# Mutating a nanobody against a ComF family protein

The target, a ComF family protein: MPYCSKCGGPIEGKCPRCREKLAFDRARGAFLYEGIVREIISLFKYQGQRKLSDLLAPYLLKPLSELGKPDFIVPLPLHPAKRRKRGFSQTEFLARSLSKLSGLPVRAPLIRVKNTKPQVKLPVEERKNNVRGAFALKEKERIKGKKVILIDDVMTTGHTLSEAARLLKRSGASPVYALVVAIGSMR

The starting nanobody binder, numbered sequentially like the target: QVQLVESGGGLVQAGGSLRLSCTASGRTSSIIWMAWFRQAPGKEREFLATVVVLLGLTYYMDSVKGRFTISRDKGKNTVYLQMDSLKPEDTAVYYCTALGSSDPGTQYWGQGTQVTVSS

Co-folded model of the target and the binder:
């Protein structure tokens, strides 16, 4: 099955995800986000998230090689409420497991800030605008001129990763890629 | 290529037990996850339980937690679903599935085994 050269998702002709003008330059994933893989992703919330990261990180090595060697890898930060509820970040575990296998340094220059309009009970309103401005750089992080790869567990539409990538690029990182465990189909 | 064959289904009275087996053949060393799904007549396929093969980590849906146990036999490439305290609503075709490590990961399905729980 052919895959999009930019986003790494399966395509039937033109890639629908890339029509959204996403800010990251390329993305790759280890699995399609379907069937048992969806259940694997949900398990991060309940059992052995650190062990799951150690199990899954080897499968990131091949898509990582397709992106090329970055200066560092960057786990996508969780929303603060989720971080407090879980007591951990699965993207941080995943990045550290990949770092051990690849020798790549991990940096966490991003924080997820609450930057929302009043959104209570707005199911009809478009929510992609809610991710605009969702991230900030930590003070004194130096990313200018650096090649970075964002790490996340799943990419569906790519908007959240795109917002993180936009901020990194505005701050001088180039290129900015994304590496995920699972890529969703845009059907 | 991996082939999955379920067995152990049948007719059982409510409150009874059954043990389903799923035997994998072919390139089984590439399997990283195995799971059980079921499909009742006229309903969508429902996820029940999974095991991460090498780590033995398990997860269960709330509807079966405490009644069903997923386990594996390291020596036989076989995963089991022990089903206790069966209810008529557990009547379904039960499917085994596996996720391989080939690139990209391939999802395999068995043919299914019928479980019927009489009241």
């Amino acid at each position: 099955m052919p895959y999009c050269s930019k986003c790494g998702g399966p395509i039937e002709g033109k890639c629908p995800r890339c029509r959204e003008k996403l800010a990251f330059d390329r993305a790759r994933g280890a699995f399609l986000y379907e069937g048992i893989v969806r259940e694997i992703i949900s398990l991060f919330k309940y059992q052995g998230q650190r062990k799951l990261s150690d199990l899954l990180a080897p499968y990131l090595l091949k898509p990582l090689s397709e992106l090329g060697k970055p200066d560092f890898i960057v786990p996508l930060p969780l929303h603060p409420a989720k971080r407090r509820k879980r007591g951990f970040s699965q993207t941080e575990f995943l990045a550290r497991s990949l770092s051990k296998l690849s020798g790549l340094p991990v940096r966490a220059p991003l924080i997820r800030v609450k930057n929302t309009k009043p959104q209570v009970k707005l199911p009809v309103e478009e929510r992609k605008n809610n991710v605009r401005g969702a991230f900030a750089l930590k003070e004194k992080e130096r990313i200018k001129g650096k090649k970075v790869i964002l790490i996340d567990d799943v990419m569906t539409t790519g908007h959240t990763l795109s917002e993180a990538a936009r901020l990194l690029k505005r701050s001088g990182a180039s290129p900015v890629y994304a590496l995920v465990v699972a890529i969703g189909s845009m059907r | 290529q991996v082939q999955l064959v379920e067995s152990g289904g049948g007719l059982v009275q409510a409150g009874g037990s059954l043990r389903l087996s799923c035997t994998a053949s072919g390139r089984t060393s590439s399997i990283i996850w195995m799971a059980w799904f079921r499909q009742a007549p006229g309903k969508e396929r429902e996820f029940l339980a999974t095991v991460v093969v090498l780590l033995g980590l398990t997860y269960y849906m709330d509807s079966v937690k405490g009644r069903f146990t997923i386990s594996r036999d390291k020596g036989k490439n076989t995963v089991y679903l022990q089903m206790d305290s069966l209810k008529p609503e557990d009547t379904a075709v039960y499917y085994c599935t596996a996720l391989g490590s080939s690139d990209p990961g391939t999802q395999y399905w068995g043919q299914g085994t019928q479980v019927t729980v009489s009241s």

All structures and binding outcomes here are computational predictions, not measurements.

## 1. I32V+Y59R+G100S

Binder I32 rests on target F31 and Y59, binder Y59 meets target L43, and binder G100 has no steady partner. What do these mutations do?

Predicted binding is weaker, so the starting design remains the incumbent, the best so far. The variant has no reliable pose, leaving the cause unclear.

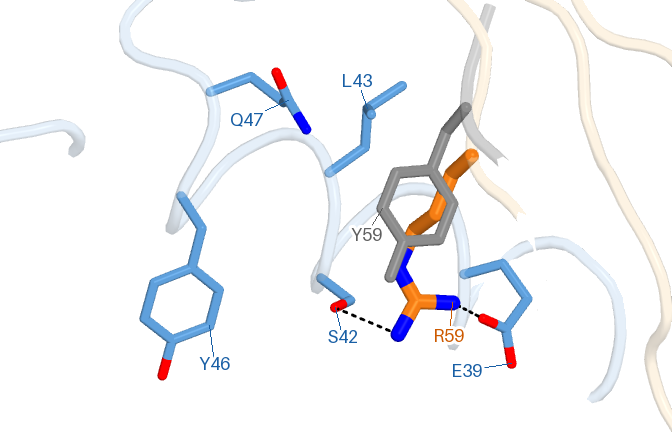
Y59R near target E39, S42 and L43, with the old side chain gray, the new one orange and the target blue. These views use one predicted model apiece and draw its polar contacts as dashes; the description keeps to bonds found in a majority of the models.

## 2. W33F+Y59R

In CDR1, binder W33 contacts target I40; in CDR2, binder Y59 contacts target L43. How does this pair fare?

It becomes the incumbent, with stronger predicted binding. F33 reaches target I40, L52, L56 and Y59, while R59 touches target S42 and L43 and forms a salt bridge with E39. Better hydrophobic fit and charge pairing may both contribute.

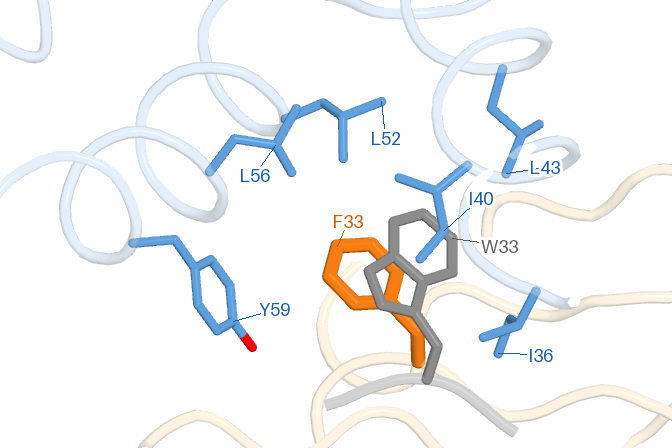
W33F among target I40, L52, L56 and Y59.

## 3. R59S+T97W+G105W

Binder R59 holds that salt bridge, while in CDR3, T97 meets target I36 and G105 grazes target A30 and F31. What follows from replacing all three?

Predicted binding is far weaker, and no dependable pose emerges. Serine cannot form the salt bridge, and two tryptophans may crowd the interface, but these effects are not separable.

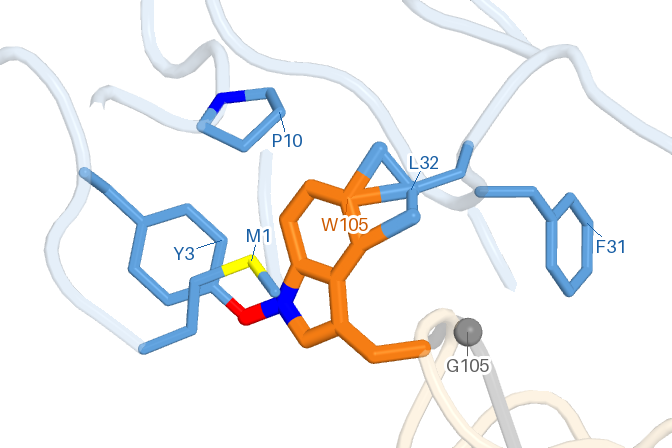
G105W near target Y3, F31 and L32.

## 4. T50G+T58E+G105Y

Binder T50 only brushes target I36, E39 and L43, as T58 does target L43 and Q47, and G105 target A30 and F31. Does changing them matter?

Predicted binding is about the same, and the incumbent stays. Y105 contacts target L32 and hydrogen-bonds to the target G8 backbone, but binder F33 loses target L52 and L56. Gains and losses may cancel.

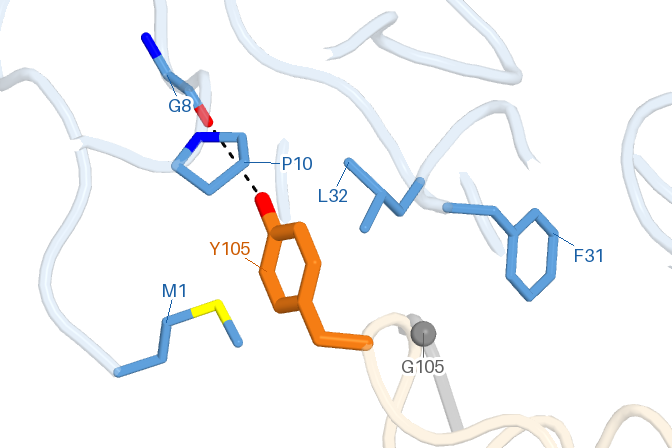
G105Y near target G8, F31 and L32.

## 5. S101Y

Binder S101, in CDR3, lies against target Y59. What does an aromatic ring do here?

This step gives stronger predicted binding and a new incumbent. Y101 lies against target P58 and Y59 and hydrogen-bonds to the target L55 backbone. The ring probably covers more of the helix while placing its hydroxyl where serine cannot reach.

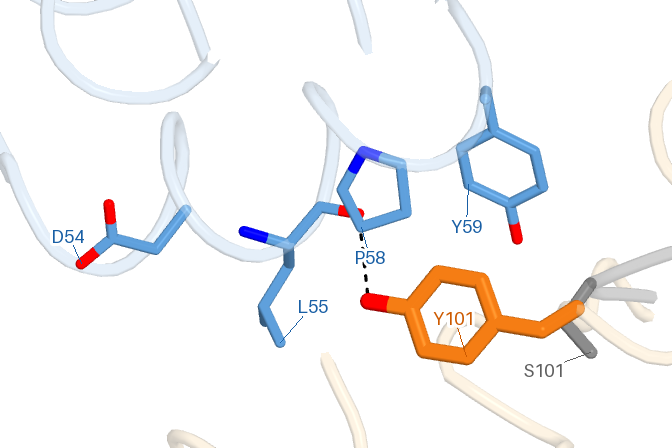
S101Y beside target L55, P58 and Y59.

## 6. F33W+L54I+L57Y

Binder F33 sits against target I40, L52 and L56; in CDR2, L54 skims target L55 and L57 meets target Q49. How do the replacements compare?

Predicted binding weakens. W33 trades target L52 for L55 and Y59, I54 contacts target L55, and Y57 hydrogen-bonds to target Q49. Tryptophan may fit less well than phenylalanine, consistent with step 2, though neither step isolates it.

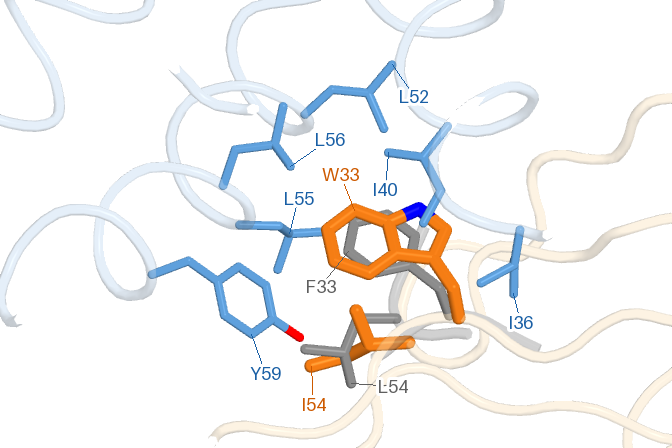
F33W and L54I near target I40, L52, L55 and L56.

## 7. L99N+Y101L+Q107R

Binder L99 contacts target F31 and I40, Y101 covers target P58 and Y59, and Q107 hydrogen-bonds to the backbone of target E34 and I36. What happens when all three change?

The incumbent stays, as predicted binding is far weaker. With no trustworthy pose, plausible causes include a polar asparagine on a hydrophobic patch and disrupted backbone hydrogen bonds.

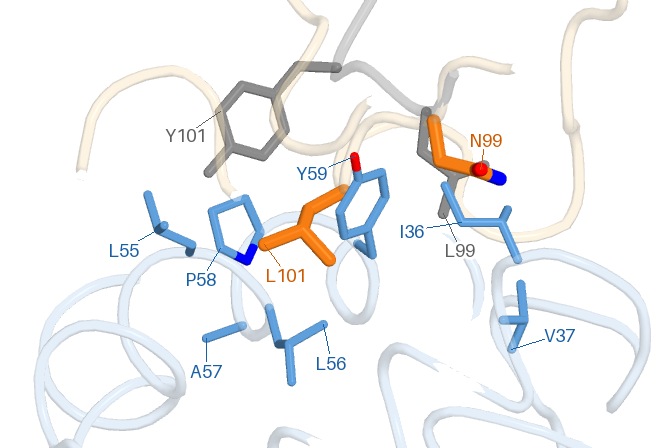
Y101L and L99N near target I36, V37, P58 and Y59, with the variant overlaid on the earlier pose.

## 8. I32V+G100S+T106V

Binder I32 now touches target L55, the G100 backbone hydrogen-bonds to target Y59, and T106 has no steady partner. What is the effect?

Predicted binding is stronger, and all three mutations enter the incumbent. V32 and S100 keep those contacts and V106 grazes target F31. Binder F33 gains target Y59 and binder L99 gains target V37, suggesting subtly reseated loops. Every mutation from step 1 is now present, so their effect apparently depends on the surrounding sequence.

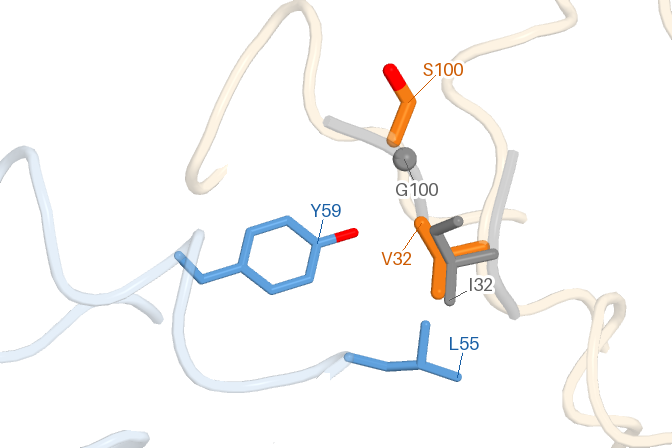
I32V and G100S near target L55 and Y59.

## 9. T50Q+V52L

In CDR2, binder T50 lightly touches target I36, E39 and I40, and V52 meets target L52. How do longer side chains fare?

Predicted binding becomes far weaker, with no credible pose. Space may be tight here, although either mutation could be responsible.

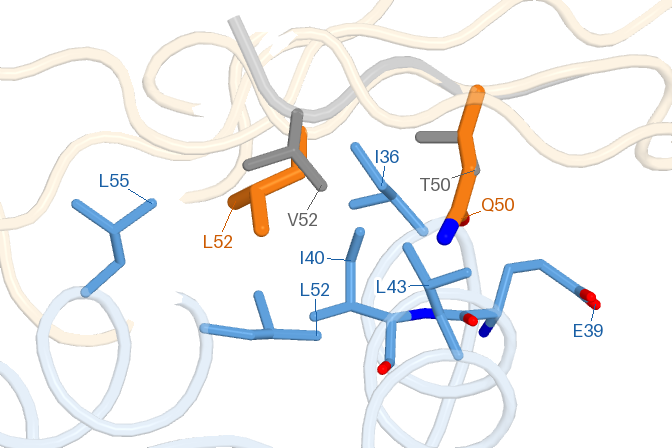
T50Q and V52L near target I36, E39, I40 and L52, with the variant overlaid on the earlier pose.

## 10. L99I+P104G

Binder L99 nestles against target F31, I36 and V37, while P104 brushes target Y59. What does this pair change?

The result is far weaker predicted binding. I99 keeps the same partners, but binder Y101 loses its hydrogen bond to target L55, and binder Q107 loses target V37. Altered branching or glycine's flexibility may unsettle CDR3; the contacts hardly explain so large a drop.

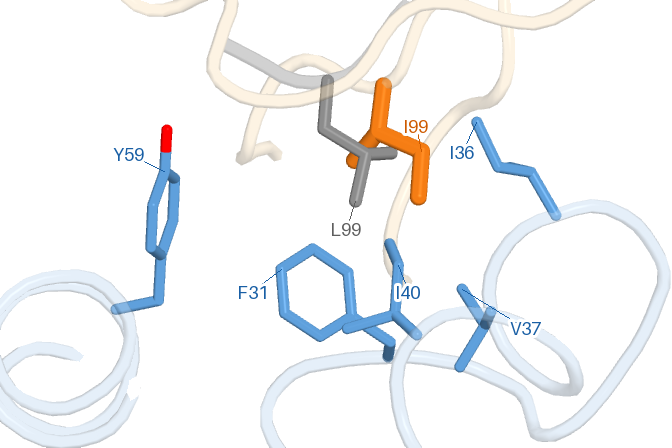
L99I among target F31, I36 and V37.

## 11. V52D+R59Y+Y101S

Binder V52 meets target L52, R59 bonds with target E39 and S42, and Y101 covers target P58 and Y59. Where do these mutations lead?

Predicted binding is far weaker. The pose shifts, D52 lies against target L55, and the salt bridge and the contact with target P58 disappear. Undoing earlier gains while putting a charge against leucine probably compounds the loss.

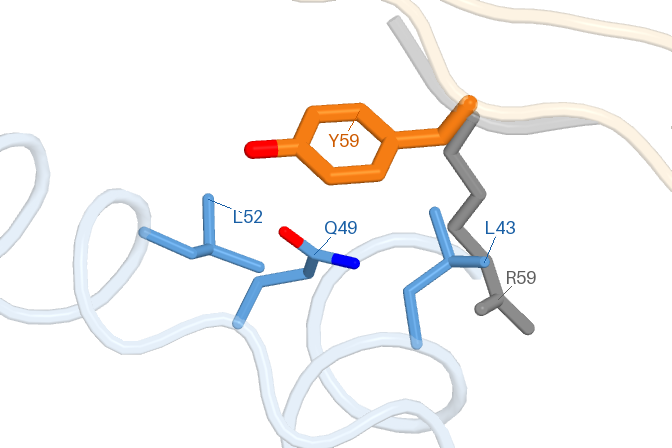
R59Y near target L43, Q49 and L52, with the old binder overlaid on the new pose.

## 12. T97S

Binder T97 leans on target I36. Does its methyl group matter?

Predicted binding is essentially unchanged, and the incumbent stays. S97 only skims target I36, so the fuller contact seems to contribute little.

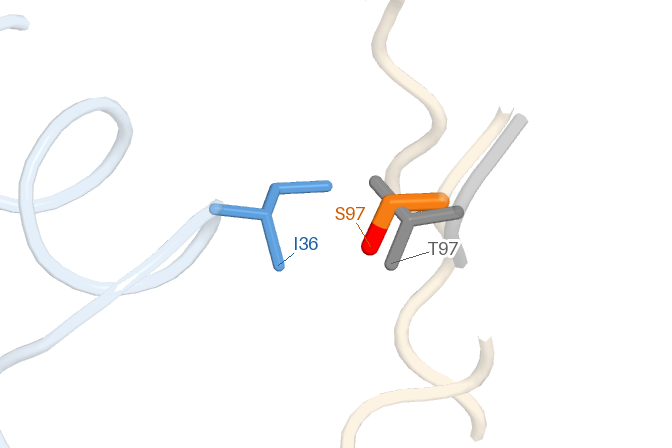
T97S beside target I36.

## 13. S100I+G105F+Q107N

Binder S100 hydrogen-bonds through its backbone to target Y59, G105 grazes target A30 and F31, and Q107 bonds to the target E34 and I36 backbone. How does this trio perform?

Far weaker binding is predicted. F105 contacts target Y3, A30, F31 and L32, but I100 and N107 lose the hydrogen bonds. Asparagine may be too short, and the added packing apparently cannot compensate.

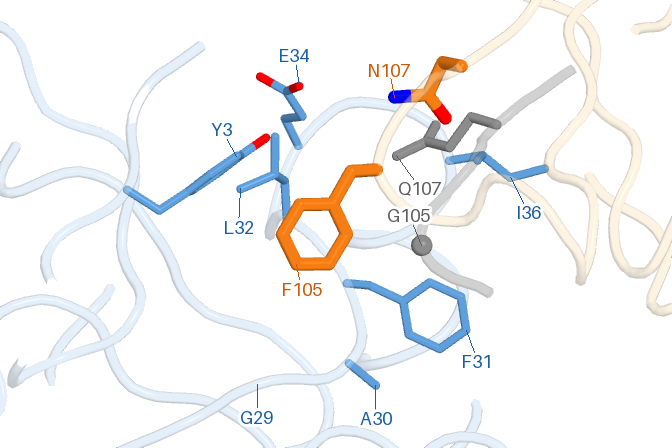
Q107N and G105F near target F31, L32, E34 and I36.

## 14. L55Y

Binder L55, in CDR2, touches target K51, L52 and L55. What does tyrosine make of this site?

Predicted binding holds about level, leaving the incumbent in place. Y55 keeps target K51 and L55, while binder L57 picks up target L52. Either side chain seems to supply adequate nonpolar surface.

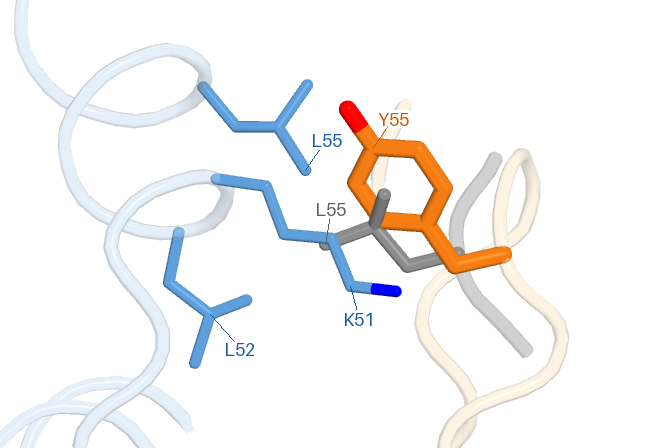
L55Y beside target K51, L52 and L55.

## 15. Y101K

Binder Y101 covers target P58 and Y59 and hydrogen-bonds to the target L55 backbone. How does lysine compare?

Predicted binding is weaker. K101 contacts target Y59 and hydrogen-bonds to it through the binder backbone, but loses target P58 and L55. As in step 5, tyrosine's ring and hydroxyl appear to suit this helix.

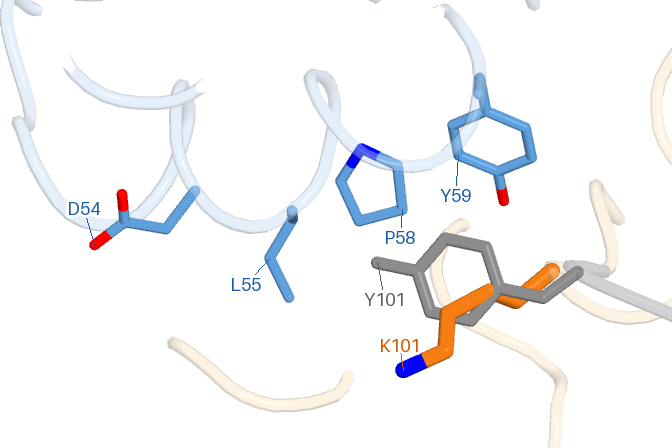
Y101K near target L55, P58 and Y59.

## What this target wants

The best design comes from step 8 and carries I32V+W33F+Y59R+G100S+S101Y+T106V, with far stronger predicted binding than the start.

Its sequence: QVQLVESGGGLVQAGGSLRLSCTASGRTSSIVFMAWFRQAPGKEREFLATVVVLLGLTRYMDSVKGRFTISRDKGKNTVYLQMDSLKPEDTAVYYCTALSYSDPGVQYWGQGTQVTVSS

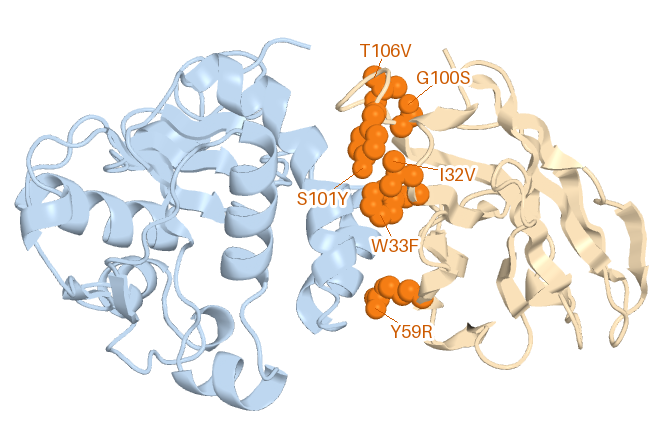
The final complex, target pale blue and binder pale orange, with side chains that differ from the start as orange spheres.

The predictions favor a hydrophobic core: binder F33 against target I40, L52, L56 and Y59, binder L99 against target F31, I36 and V37, and a compact binder V52 against target L52. Around it they favor well-placed polar groups: binder R59 paired with target E39, Q107 reaching the target E34 and I36 backbone, and Y101 covering target P58 and Y59 while bonding to the L55 backbone. Tyrosine at 101 has the clearest support, since single mutations test it.

Binder position 55 tolerates leucine or tyrosine, and 97 threonine or serine. On evidence from combined mutations, the predictions disfavor polar or charged residues at 52 and 99, extra bulk at 33, 50, 52 and 97, and replacing R59 or Q107. Even the conservative-looking L99I+P104G is costly, and added contacts at 105 bring no predicted gain in any combination tried.